# Tuning an antibody against a GIY-YIG domain protein

The target, a bacterial GIY-YIG domain-containing protein: MFYVYVLKSKKDGGLYIGCTNDLKKRIEGHNAGKSSYTKKYIPWQLIYYEAFISKEDAYSREHALKYNAQGLRRLKERLRYTLAQVM

The starting antibody Fv: VH: QVQLVQSGAEVKKPGASVKVSCKASGYTFLRHPMNWMRQAPGQGLEWMGWIIYVNGKTTYADKFQGRVTFTLDTSISTAYMELSRLRSDDTAVYYCARFPEPDPDEEEIDIWGQGTLVTVSS VL: DVVMTQSPLSLPVTLGQPASISCRSSQSLRDLTPLNALHWYLQKPGQSPQLLIYEVDNRFSGVPDRFSGSGSGTDFTLKISRVEAEDVGVYYCMQDLLGLATFGQGTKLEIK

The two are predicted to dock like this:
Amino acid sequence: MFYVYVLKSKKDGGLYIGCTNDLKKRIEGHNAGKSSYTKKYIPWQLIYYEAFISKEDAYSREHALKYNAQGLRRLKERLRYTLAQVM
Amino acid sequence: QVQLVQSGAEVKKPGASVKVSCKASGYTFLRHPMNWMRQAPGQGLEWMGWIIYVNGKTTYADKFQGRVTFTLDTSISTAYMELSRLRSDDTAVYYCARFPEPDPDEEEIDIWGQGTLVTVSS
Amino acid sequence: DVVMTQSPLSLPVTLGQPASISCRSSQSLRDLTPLNALHWYLQKPGQSPQLLIYEVDNRFSGVPDRFSGSGSGTDFTLKISRVEAEDVGVYYCMQDLLGLATFGQGTKLEIK
């Protein structure tokens, strides 16, 4: 299984999009400061993920969320209650 | 070690096309976009767009839409930029580059090719 | 489109003195992604651009600690605490929010 996931920072409310085959380990790694990109905004909360059998499908979806303004905006609209609730 | 090596300088006449290659060593196109930039003599950097292997997607900056085409040959790890209907103001150094990406599994990477001078003169 | 505006465009500096370059985006660089997608490049004469600072304030490998970045949202600053002769060149800010990159106009740093 390959997971495309979205984290929300409890520090500043920013979103992070990643892709992994081990979601629990990856989130623990982010919150343990193992990434220079995310360590400044610890703690992070998982708010959404999608699961794929194919790595290529997961990368395609990750790309659609990272590099397409409409893709991310549409996902945020789908998550409006989640984004309002998670602080 | 990741390197981007570009094809050599080209001299073209107005109305011609040019195709610049960018060979990546130690790099795969599966997940990471390849960006293209240019810089006219004495001018600033200008982003032209990118290509990614996954989905075969391209994005072109509005200024170049309809004149530029990005392609990949993954069998030889090479990206191509083709610019058509050349004009004298297309004279520039053209760069391929991988920008920094937020990815906790990888070290930060910023790699630029050495640049390819394309001169368009009548 | 995100427009990046640099100031100043020309920066003559005395050796050993501080320098500061400002970059302003036409929209917040946080709202679309969780991290500020703002980077600083130096292009020395006759060379390809080289990364100095990524994600606002992270020094790239091998970059001296006299370079620092700061800012958030729409306003960003590159500082050089003490300018050296090797710092001559053109400095660019660049945003790549959602993979749509835009460079500032560049700031030419010269030793006066």
């Amino acid at each position: 299984m390959f997971y495309v996931y979205v984290l929300k920072s409890k520090k500043d409310g920013g979103l992070y999009i990643g892709c992994t085959n081990d979601l629990k380990k990856r989130i623990e790694g982010h919150n343990a400061g193992k990434s220079s990109y995310t360590k400044k905004y610890i703690p992070w909360q998982l708010i959404y993920y999608e699961a794929f059998i194919s790595k290529e499908d997961a990368y395609s979806r990750e790309h659609a969320l990272k590099y397409n303004a409409q893709g991310l905006r549409r996902l945020k609209e789908r998550l409006r209650y989640t984004l309002a609730q998670v602080m | 070690q990741v390197q981007l090596v570009q094809s050599g300088a080209e001299v073209k006449k107005p109305g011609a096309s040019v195709k610049v290659s960018c060979k990546a060593s130690g790099y795969t196109f599966l997940r990471h976009p390849m960006n293209w930039m240019r810089q006219a003599p004495g001018q600033g950097l200008e982003w032209m767009g990118w290509i990614i292997y996954v989905n075969g997607k391209t994005t072109y900056a509005d200024k170049f839409q309809g004149r530029v085409t990005f392609t990949l040959d993954t069998s030889i790890s090479t990206a191509y930029m083709e610019l058509s209907r050349l004009r004298s103001d297309d004279t520039a150094v053209y760069y391929c580059a991988r920008f920094p990406e937020p990815d906790p599994d990888e070290e930060e990477i910023d790699i630029w090719g050495q640049g390819t001078l394309v001169t368009v003169s009548s | 489109d995100v427009v990046m505006t640099q100031s100043p465009l020309s920066l003559p500096v005395t050796l050993g003195q501080p320098a500061s370059i400002s970059c302003r985006s036409s929209q917040s660089l946080r709202d679309l992604t969780p991290l500020n997608a703002l980077h600083w490049y130096l292009q020395k004469p006759g060379q390809s651009p080289q990364l100095l600072i990524y994600e606002v304030d992270n020094r790239f490998s091998g970059v001296p600690d006299r370079f620092s970045g700061s800012g958030s949202g729409t306003d960003f600053t590159l500082k050089i605490s003490r300018v050296e002769a090797e710092d001559v060149g053109v400095y660019y800010c660049m945003q790549d929010l959602l993979g749509l990159a835009t460079f500032g106009q560049g700031t030419k740093l010269e030793i006066k």

The site includes a helical face bearing Tyr59, His63 and Tyr67, a strand around Tyr16, a loop around Tyr37, and the positively charged Arg26. Antibody residues are marked VH or VL, unmarked residues belong to the target, and numbering runs sequentially along each chain.

All structures and binding effects are computed by a model, not measured. Each step tries one or two swaps on the incumbent, the best design so far.

## Step 1

What happens on changing VH aspartate 105 to glutamate?

By the model, binding is about as likely as before, so the incumbent stays. Either acid lies against Arg26 and forms a salt bridge with it, and the extra methylene seems to add nothing.

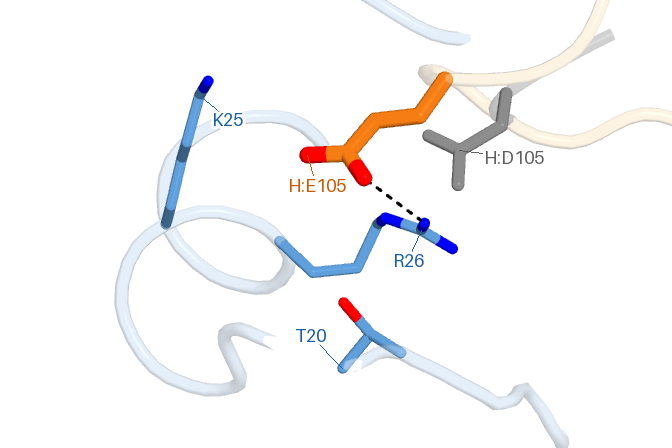
VH aspartate 105 to glutamate near Thr20, Lys25 and Arg26, with the old side chain gray, the new one orange and target residues blue. Here and below, any dashes link polar atoms that lie close in one sampled model; the text follows the consensus of the predictions, so the two can differ.

## Step 2

How do VH proline 104 to tryptophan and VL glycine 99 to valine fare?

The model finds this variant less likely to bind, and it is dropped. VH Pro104 rests on Arg26 and His30, while VL Gly99 grazes Tyr67. Larger side chains may crowd these spots, but the variant cannot be placed reliably, so its contacts are unknown.

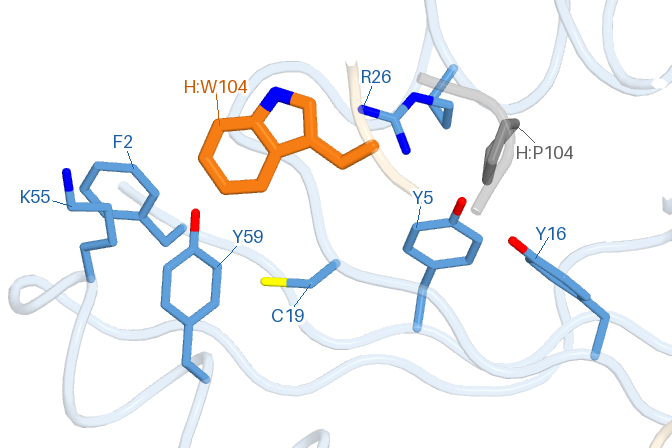
VH proline 104 to tryptophan, overlaid on the incumbent's pose, with target residues including Tyr5, Tyr16 and Arg26.

## Step 3

Does VL threonine 33 to glycine matter?

The predicted chance of binding hardly moves, and threonine stays. It only brushes Leu15, as glycine brushes Gly14 and Leu15. Elsewhere, VL Leu32 meets Leu72 and VL Pro34 meets Tyr41, but VH Pro102 loses its backbone hydrogen bond to Tyr16, perhaps an even trade.

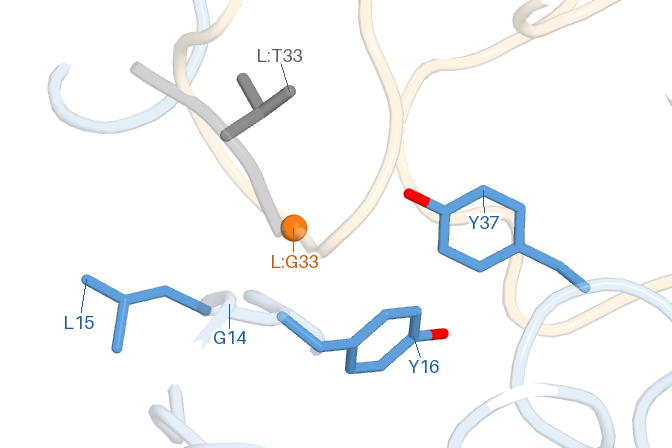
VL threonine 33 to glycine, beside Gly14, Leu15, Tyr16 and Tyr37.

## Step 4

What follows from VH proline 33 to serine with VL aspartate 57 to tryptophan?

Binding is neither more nor less likely in the model, so neither is kept. VH Ser33 gives up the proline's contact with Tyr67. VL Trp57 lies against Lys40, replacing a salt bridge with packing that may offer some compensation.

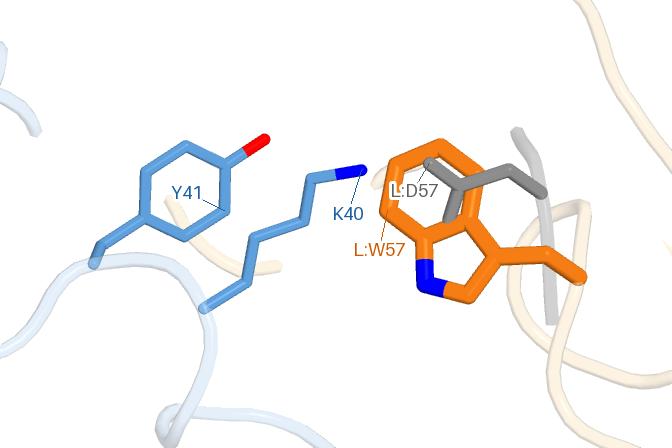
VL aspartate 57 to tryptophan, beside Lys40 and Tyr41.

## Step 5

What about VH proline 104 to glutamate with VL leucine 35 to phenylalanine?

This design is more likely to bind, by the model, and becomes the incumbent. VH Glu104 still rests on Arg26 but adds a salt bridge to it, plus hydrogen bonds to Tyr5 and Tyr16. VL Phe35 keeps the leucine's contacts with Tyr16, Tyr37 and Tyr41 and also reaches Thr38.

Charge pairing and an aromatic ring among tyrosines plausibly outweigh losses such as VH Pro102's hydrogen bond to Tyr16, though neither swap can be credited alone.

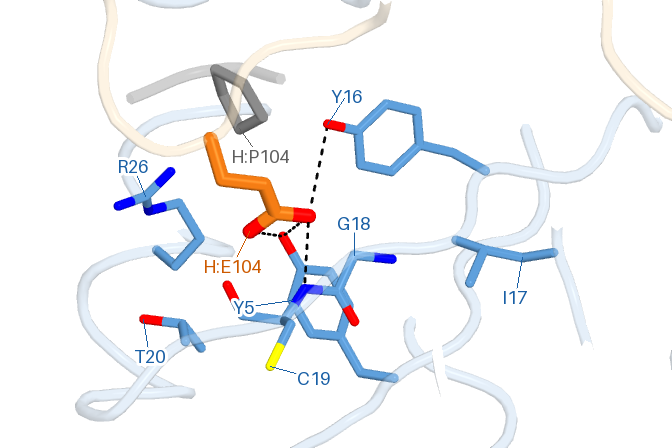
VH proline 104 to glutamate, with target residues including Tyr5, Tyr16 and Arg26.

## Step 6

How does the design respond to VH glutamate 104 to arginine and VL tyrosine 54 to asparagine?

Modelled binding becomes less likely, and the incumbent holds. VH Arg104 hydrogen-bonds to Arg26 through its backbone, but brings a like charge where there was a salt bridge. VL Asn54 loses the tyrosine's hydrogen bond to Ser36 and most of its contact with Tyr37. Either loss could be responsible.

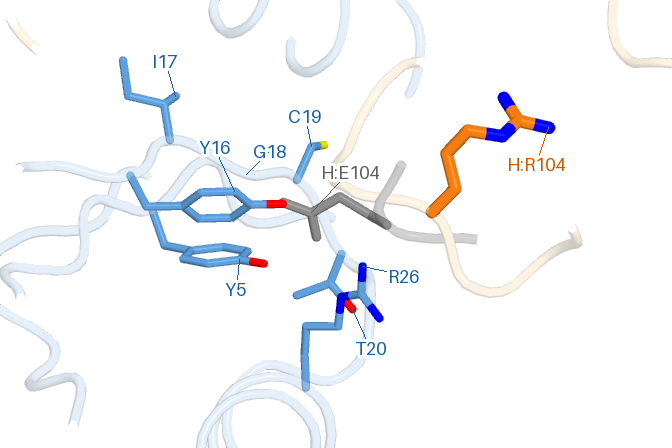
VH glutamate 104 to arginine, with target residues including Tyr5, Tyr16 and Arg26.

## Step 7

What comes of VH isoleucine 52 to phenylalanine and VH lysine 57 to glutamate?

The model rates binding more likely, and both carry forward. Where isoleucine meets His63, VH Phe52 covers Ser60 too, although VH Val54 slips off Tyr59. VH Glu57 just reaches His63, whereas the lysine has no lasting contact. Broader coverage of the helix may help, but so may the charge reversal.

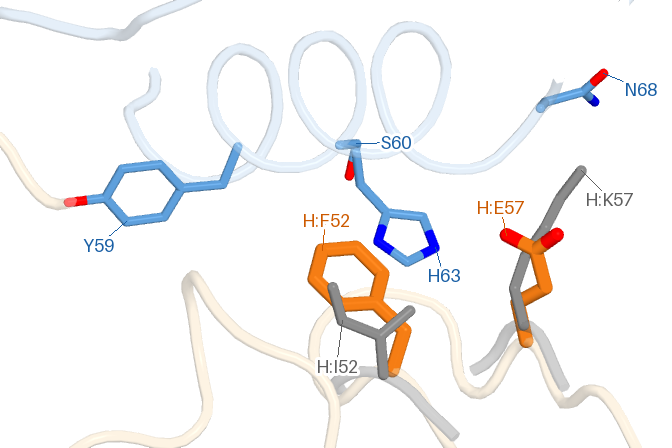
VH isoleucine 52 to phenylalanine and VH lysine 57 to glutamate, beside Tyr59, Ser60, His63 and Asn68.

## Step 8

Where do VH glutamate 104 to tyrosine and VL glycine 99 to glutamate lead?

They give a design the model considers less likely to bind, so both are discarded. VH Tyr104 spreads over Arg26, Gly29, His30, Lys34 and Ser35, but forfeits the salt bridge to Arg26 and a hydrogen bond to Thr20. VL Glu99 skims Ala69 instead of Tyr67. Wider packing seems a poor substitute for charge pairing, though the VL swap may share the blame.

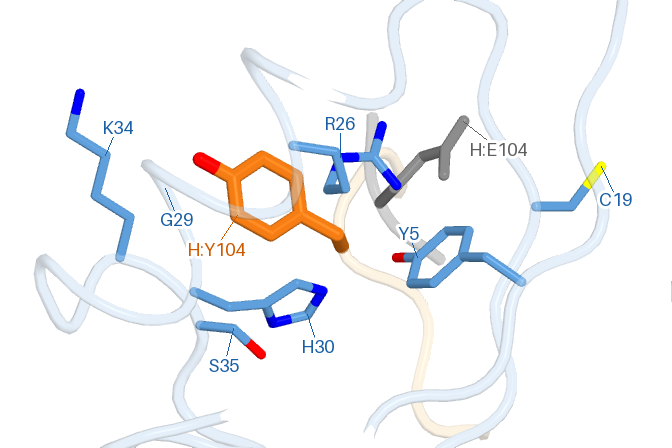
VH glutamate 104 to tyrosine, with target residues including Arg26, His30 and Lys34.

## Step 9

What is the effect of VL leucine 32 to phenylalanine with VL proline 34 to glycine?

Binding is less likely by the model, leaving the incumbent in place. VL Phe32 settles against Ile17, Lys66 and Leu72, where leucine has no stable contact, but VL Gly34 loses the proline's hold on Leu15 and Tyr16. That loss, or a floppier loop, may outweigh the new packing.

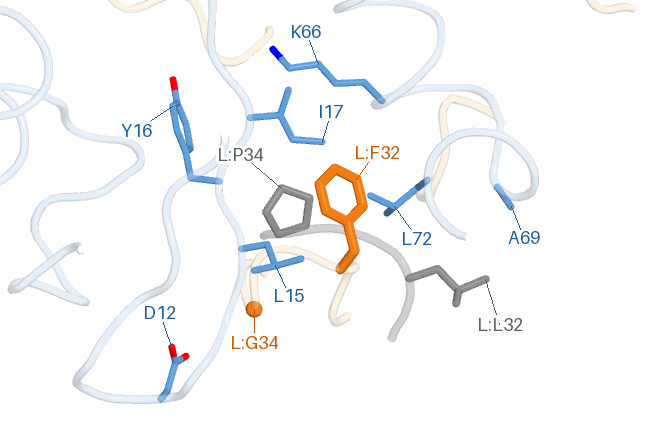
VL leucine 32 to phenylalanine and VL proline 34 to glycine, with target residues including Leu15, Tyr16, Ile17 and Leu72.

## Step 10

Does VH proline 33 to asparagine make a difference?

Yes, the model judges it more likely to bind, making it the incumbent. VH Asn33 exchanges packing on Tyr67 for a hydrogen bond to His63. Meanwhile, VH Val54 regains Tyr59 and the VH Pro102 backbone bonds to Lys66. The amide apparently reaches a partner that the shorter serine of step 4 misses.

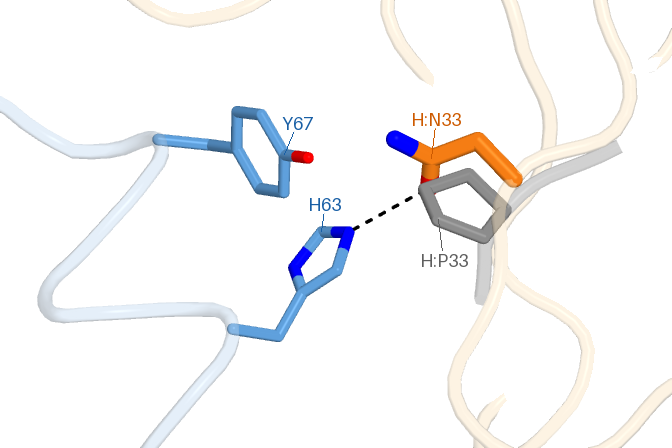
VH proline 33 to asparagine, beside His63 and Tyr67.

## Step 11

How about VL leucine 32 to isoleucine and VL threonine 33 to valine?

The computed likelihood of binding stays about level, and neither is adopted. Glancing contacts give way to VL Ile32 against Leu15 and Leu72, and VL Val33 against Tyr16 and Ile17. VL Pro34 loses Trp44, but the contacts do not clearly explain why the added packing earns nothing.

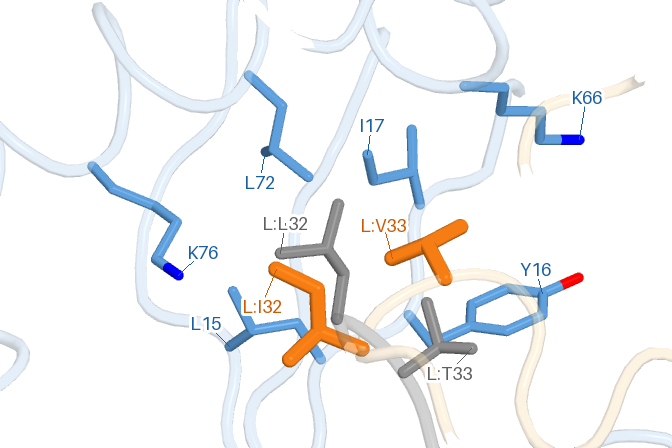
VL leucine 32 to isoleucine and VL threonine 33 to valine, with target residues including Leu15, Tyr16, Ile17 and Leu72.

## Step 12

What do VH proline 102 to tyrosine and VL proline 34 to methionine do?

The model sees little change in the chance of binding, so both prolines remain. VH Tyr102 preserves contact with Tyr16 and Tyr37 and the backbone bond to Lys66, and also leans on that lysine. VL Met34 trades Tyr41 and Trp44 for Gly14. Gain and loss may cancel.

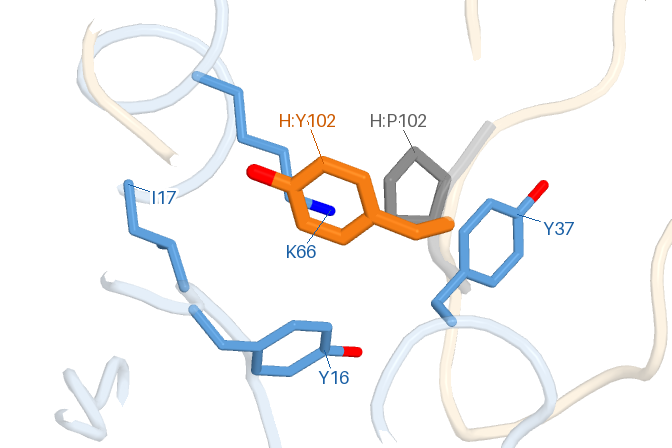
VH proline 102 to tyrosine, beside Tyr16, Ile17, Tyr37 and Lys66.

## Step 13

What results from VH leucine 30 to threonine and VL leucine 32 to tyrosine?

More likely to bind by the model, this variant takes over as incumbent. Unlike the loosely engaged leucine, VL Tyr32 nestles against Leu15, Ile17 and Leu72 and makes a backbone-to-backbone hydrogen bond with Leu15. Elsewhere, VH Glu107 gains hydrogen bonds to Ser35 and the Ser36 backbone. VH position 30 only grazes Tyr59 either way, so the contacts point toward the tyrosine, but its effect is not isolated.

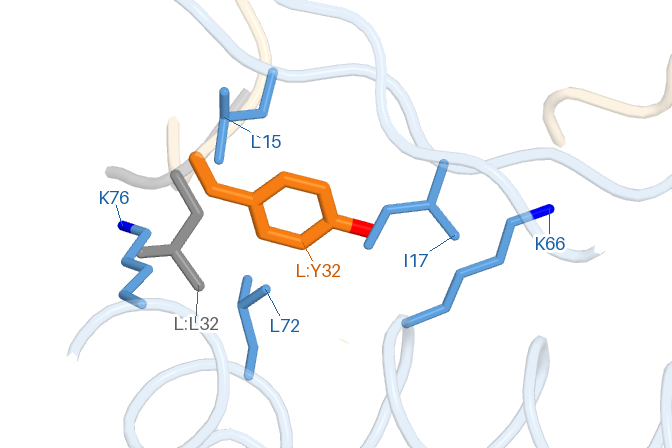
VL leucine 32 to tyrosine, with target residues including Leu15, Ile17 and Leu72.

## Step 14

How do VH valine 54 to alanine and VH phenylalanine 99 to proline compare with the incumbent?

The pair makes predicted binding less likely and is set aside. VH Ala54 scarcely reaches Tyr59, whereas valine sits against both Glu56 and Tyr59. VH position 99 has no lasting target contact with either residue, yet proline may reshape its loop, since VH Glu107 loses its bonds to Ser35 and the Ser36 backbone.

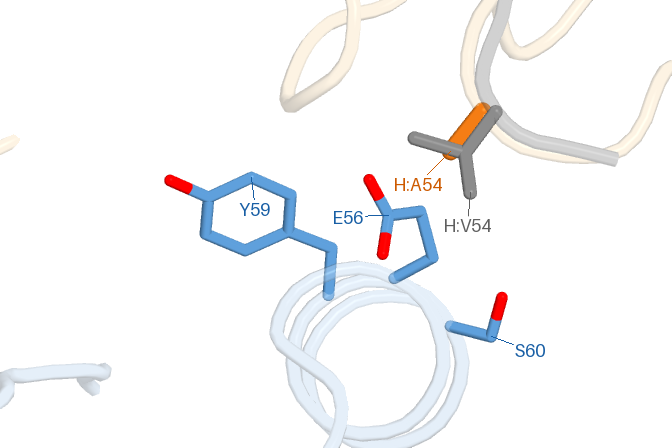
VH valine 54 to alanine, beside Glu56, Tyr59 and Ser60.

## Step 15

What happens with VH glutamate 107 to aspartate and VL asparagine 36 to tyrosine?

The variant is about equally likely to bind in the model, and the incumbent stays. The shorter VH Asp107 retains Ser35 and Tyr37 but lets go of Ser36, suggesting that those bonds are dispensable. Neither residue at VL position 36 engages the target consistently.

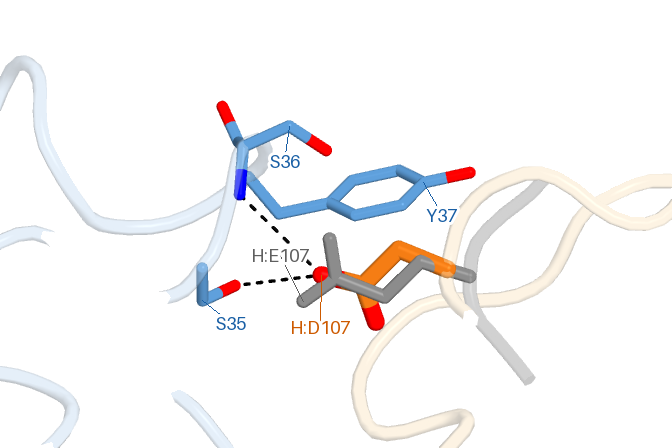
VH glutamate 107 to aspartate, beside Ser35, Ser36 and Tyr37.

## Step 16

What comes of VH proline 100 to serine and VH glutamate 108 to isoleucine?

By the model, binding is far less likely, and both are rejected. Direct contacts explain little, as only VH Pro100's light touch on Tyr37 disappears at these positions.

The wider interface shifts, however. Despite new contacts with Tyr59 and Tyr67, VH Arg31 loses its salt bridge to Glu62 and its bond to the Cys19 backbone, and VH Asn33 loses its bond to His63. One or both original residues may support the shape of CDR-H3.

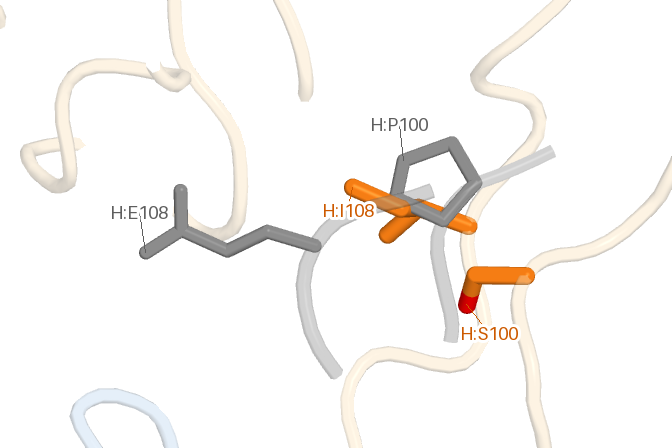
VH proline 100 to serine and VH glutamate 108 to isoleucine, with the old binder overlaid on the new pose.

## The resulting design

The step 13 design is best overall, retaining the swaps from steps 5, 7, 10 and 13. The model places it confidently and finds it far more likely to bind than the start.

Its sequence: VH: QVQLVQSGAEVKKPGASVKVSCKASGYTFTRHNMNWMRQAPGQGLEWMGWIFYVNGETTYADKFQGRVTFTLDTSISTAYMELSRLRSDDTAVYYCARFPEPDEDEEEIDIWGQGTLVTVSS VL: DVVMTQSPLSLPVTLGQPASISCRSSQSLRDYTPFNALHWYLQKPGQSPQLLIYEVDNRFSGVPDRFSGSGSGTDFTLKISRVEAEDVGVYYCMQDLLGLATFGQGTKLEIK

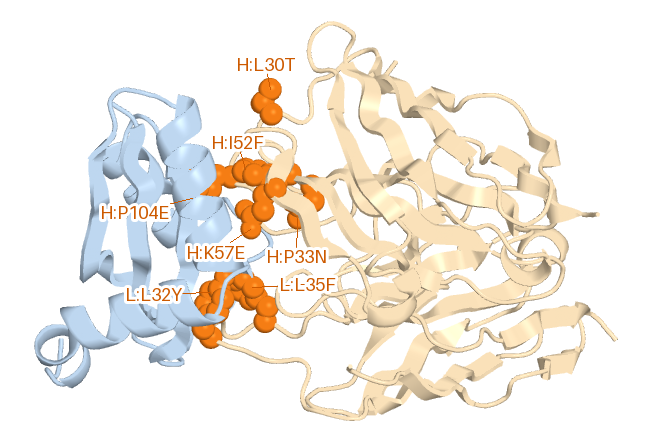
The whole final complex, with the target pale blue, the binder pale orange and side chains that differ from the start as orange spheres.

## What this target wants

The predictions favor acids at VH 104 and 105 facing Arg26, and accept either acid at VH 107 beside Ser35. On the helical face, they favor VH Asn33 bonding to His63, the only gain traced to a single swap. Around it sit aromatic VH Trp50 and Phe52, nonpolar VH Val54, and VH Arg31 paired with Glu62.

The preferred designs also place aromatic rings at VL 32, against Leu15, Ile17 and Leu72, and at VL 35 and 54, against Tyr37.

Judging from paired swaps, the predictions discourage positive or bulky aromatic residues at VH 104, glycine at VL 34, and smaller side chains at VH 54 or VL 54. They also favor preserving VH Phe99, Pro100 and Glu108, which hardly meet the target but may position the residues that do.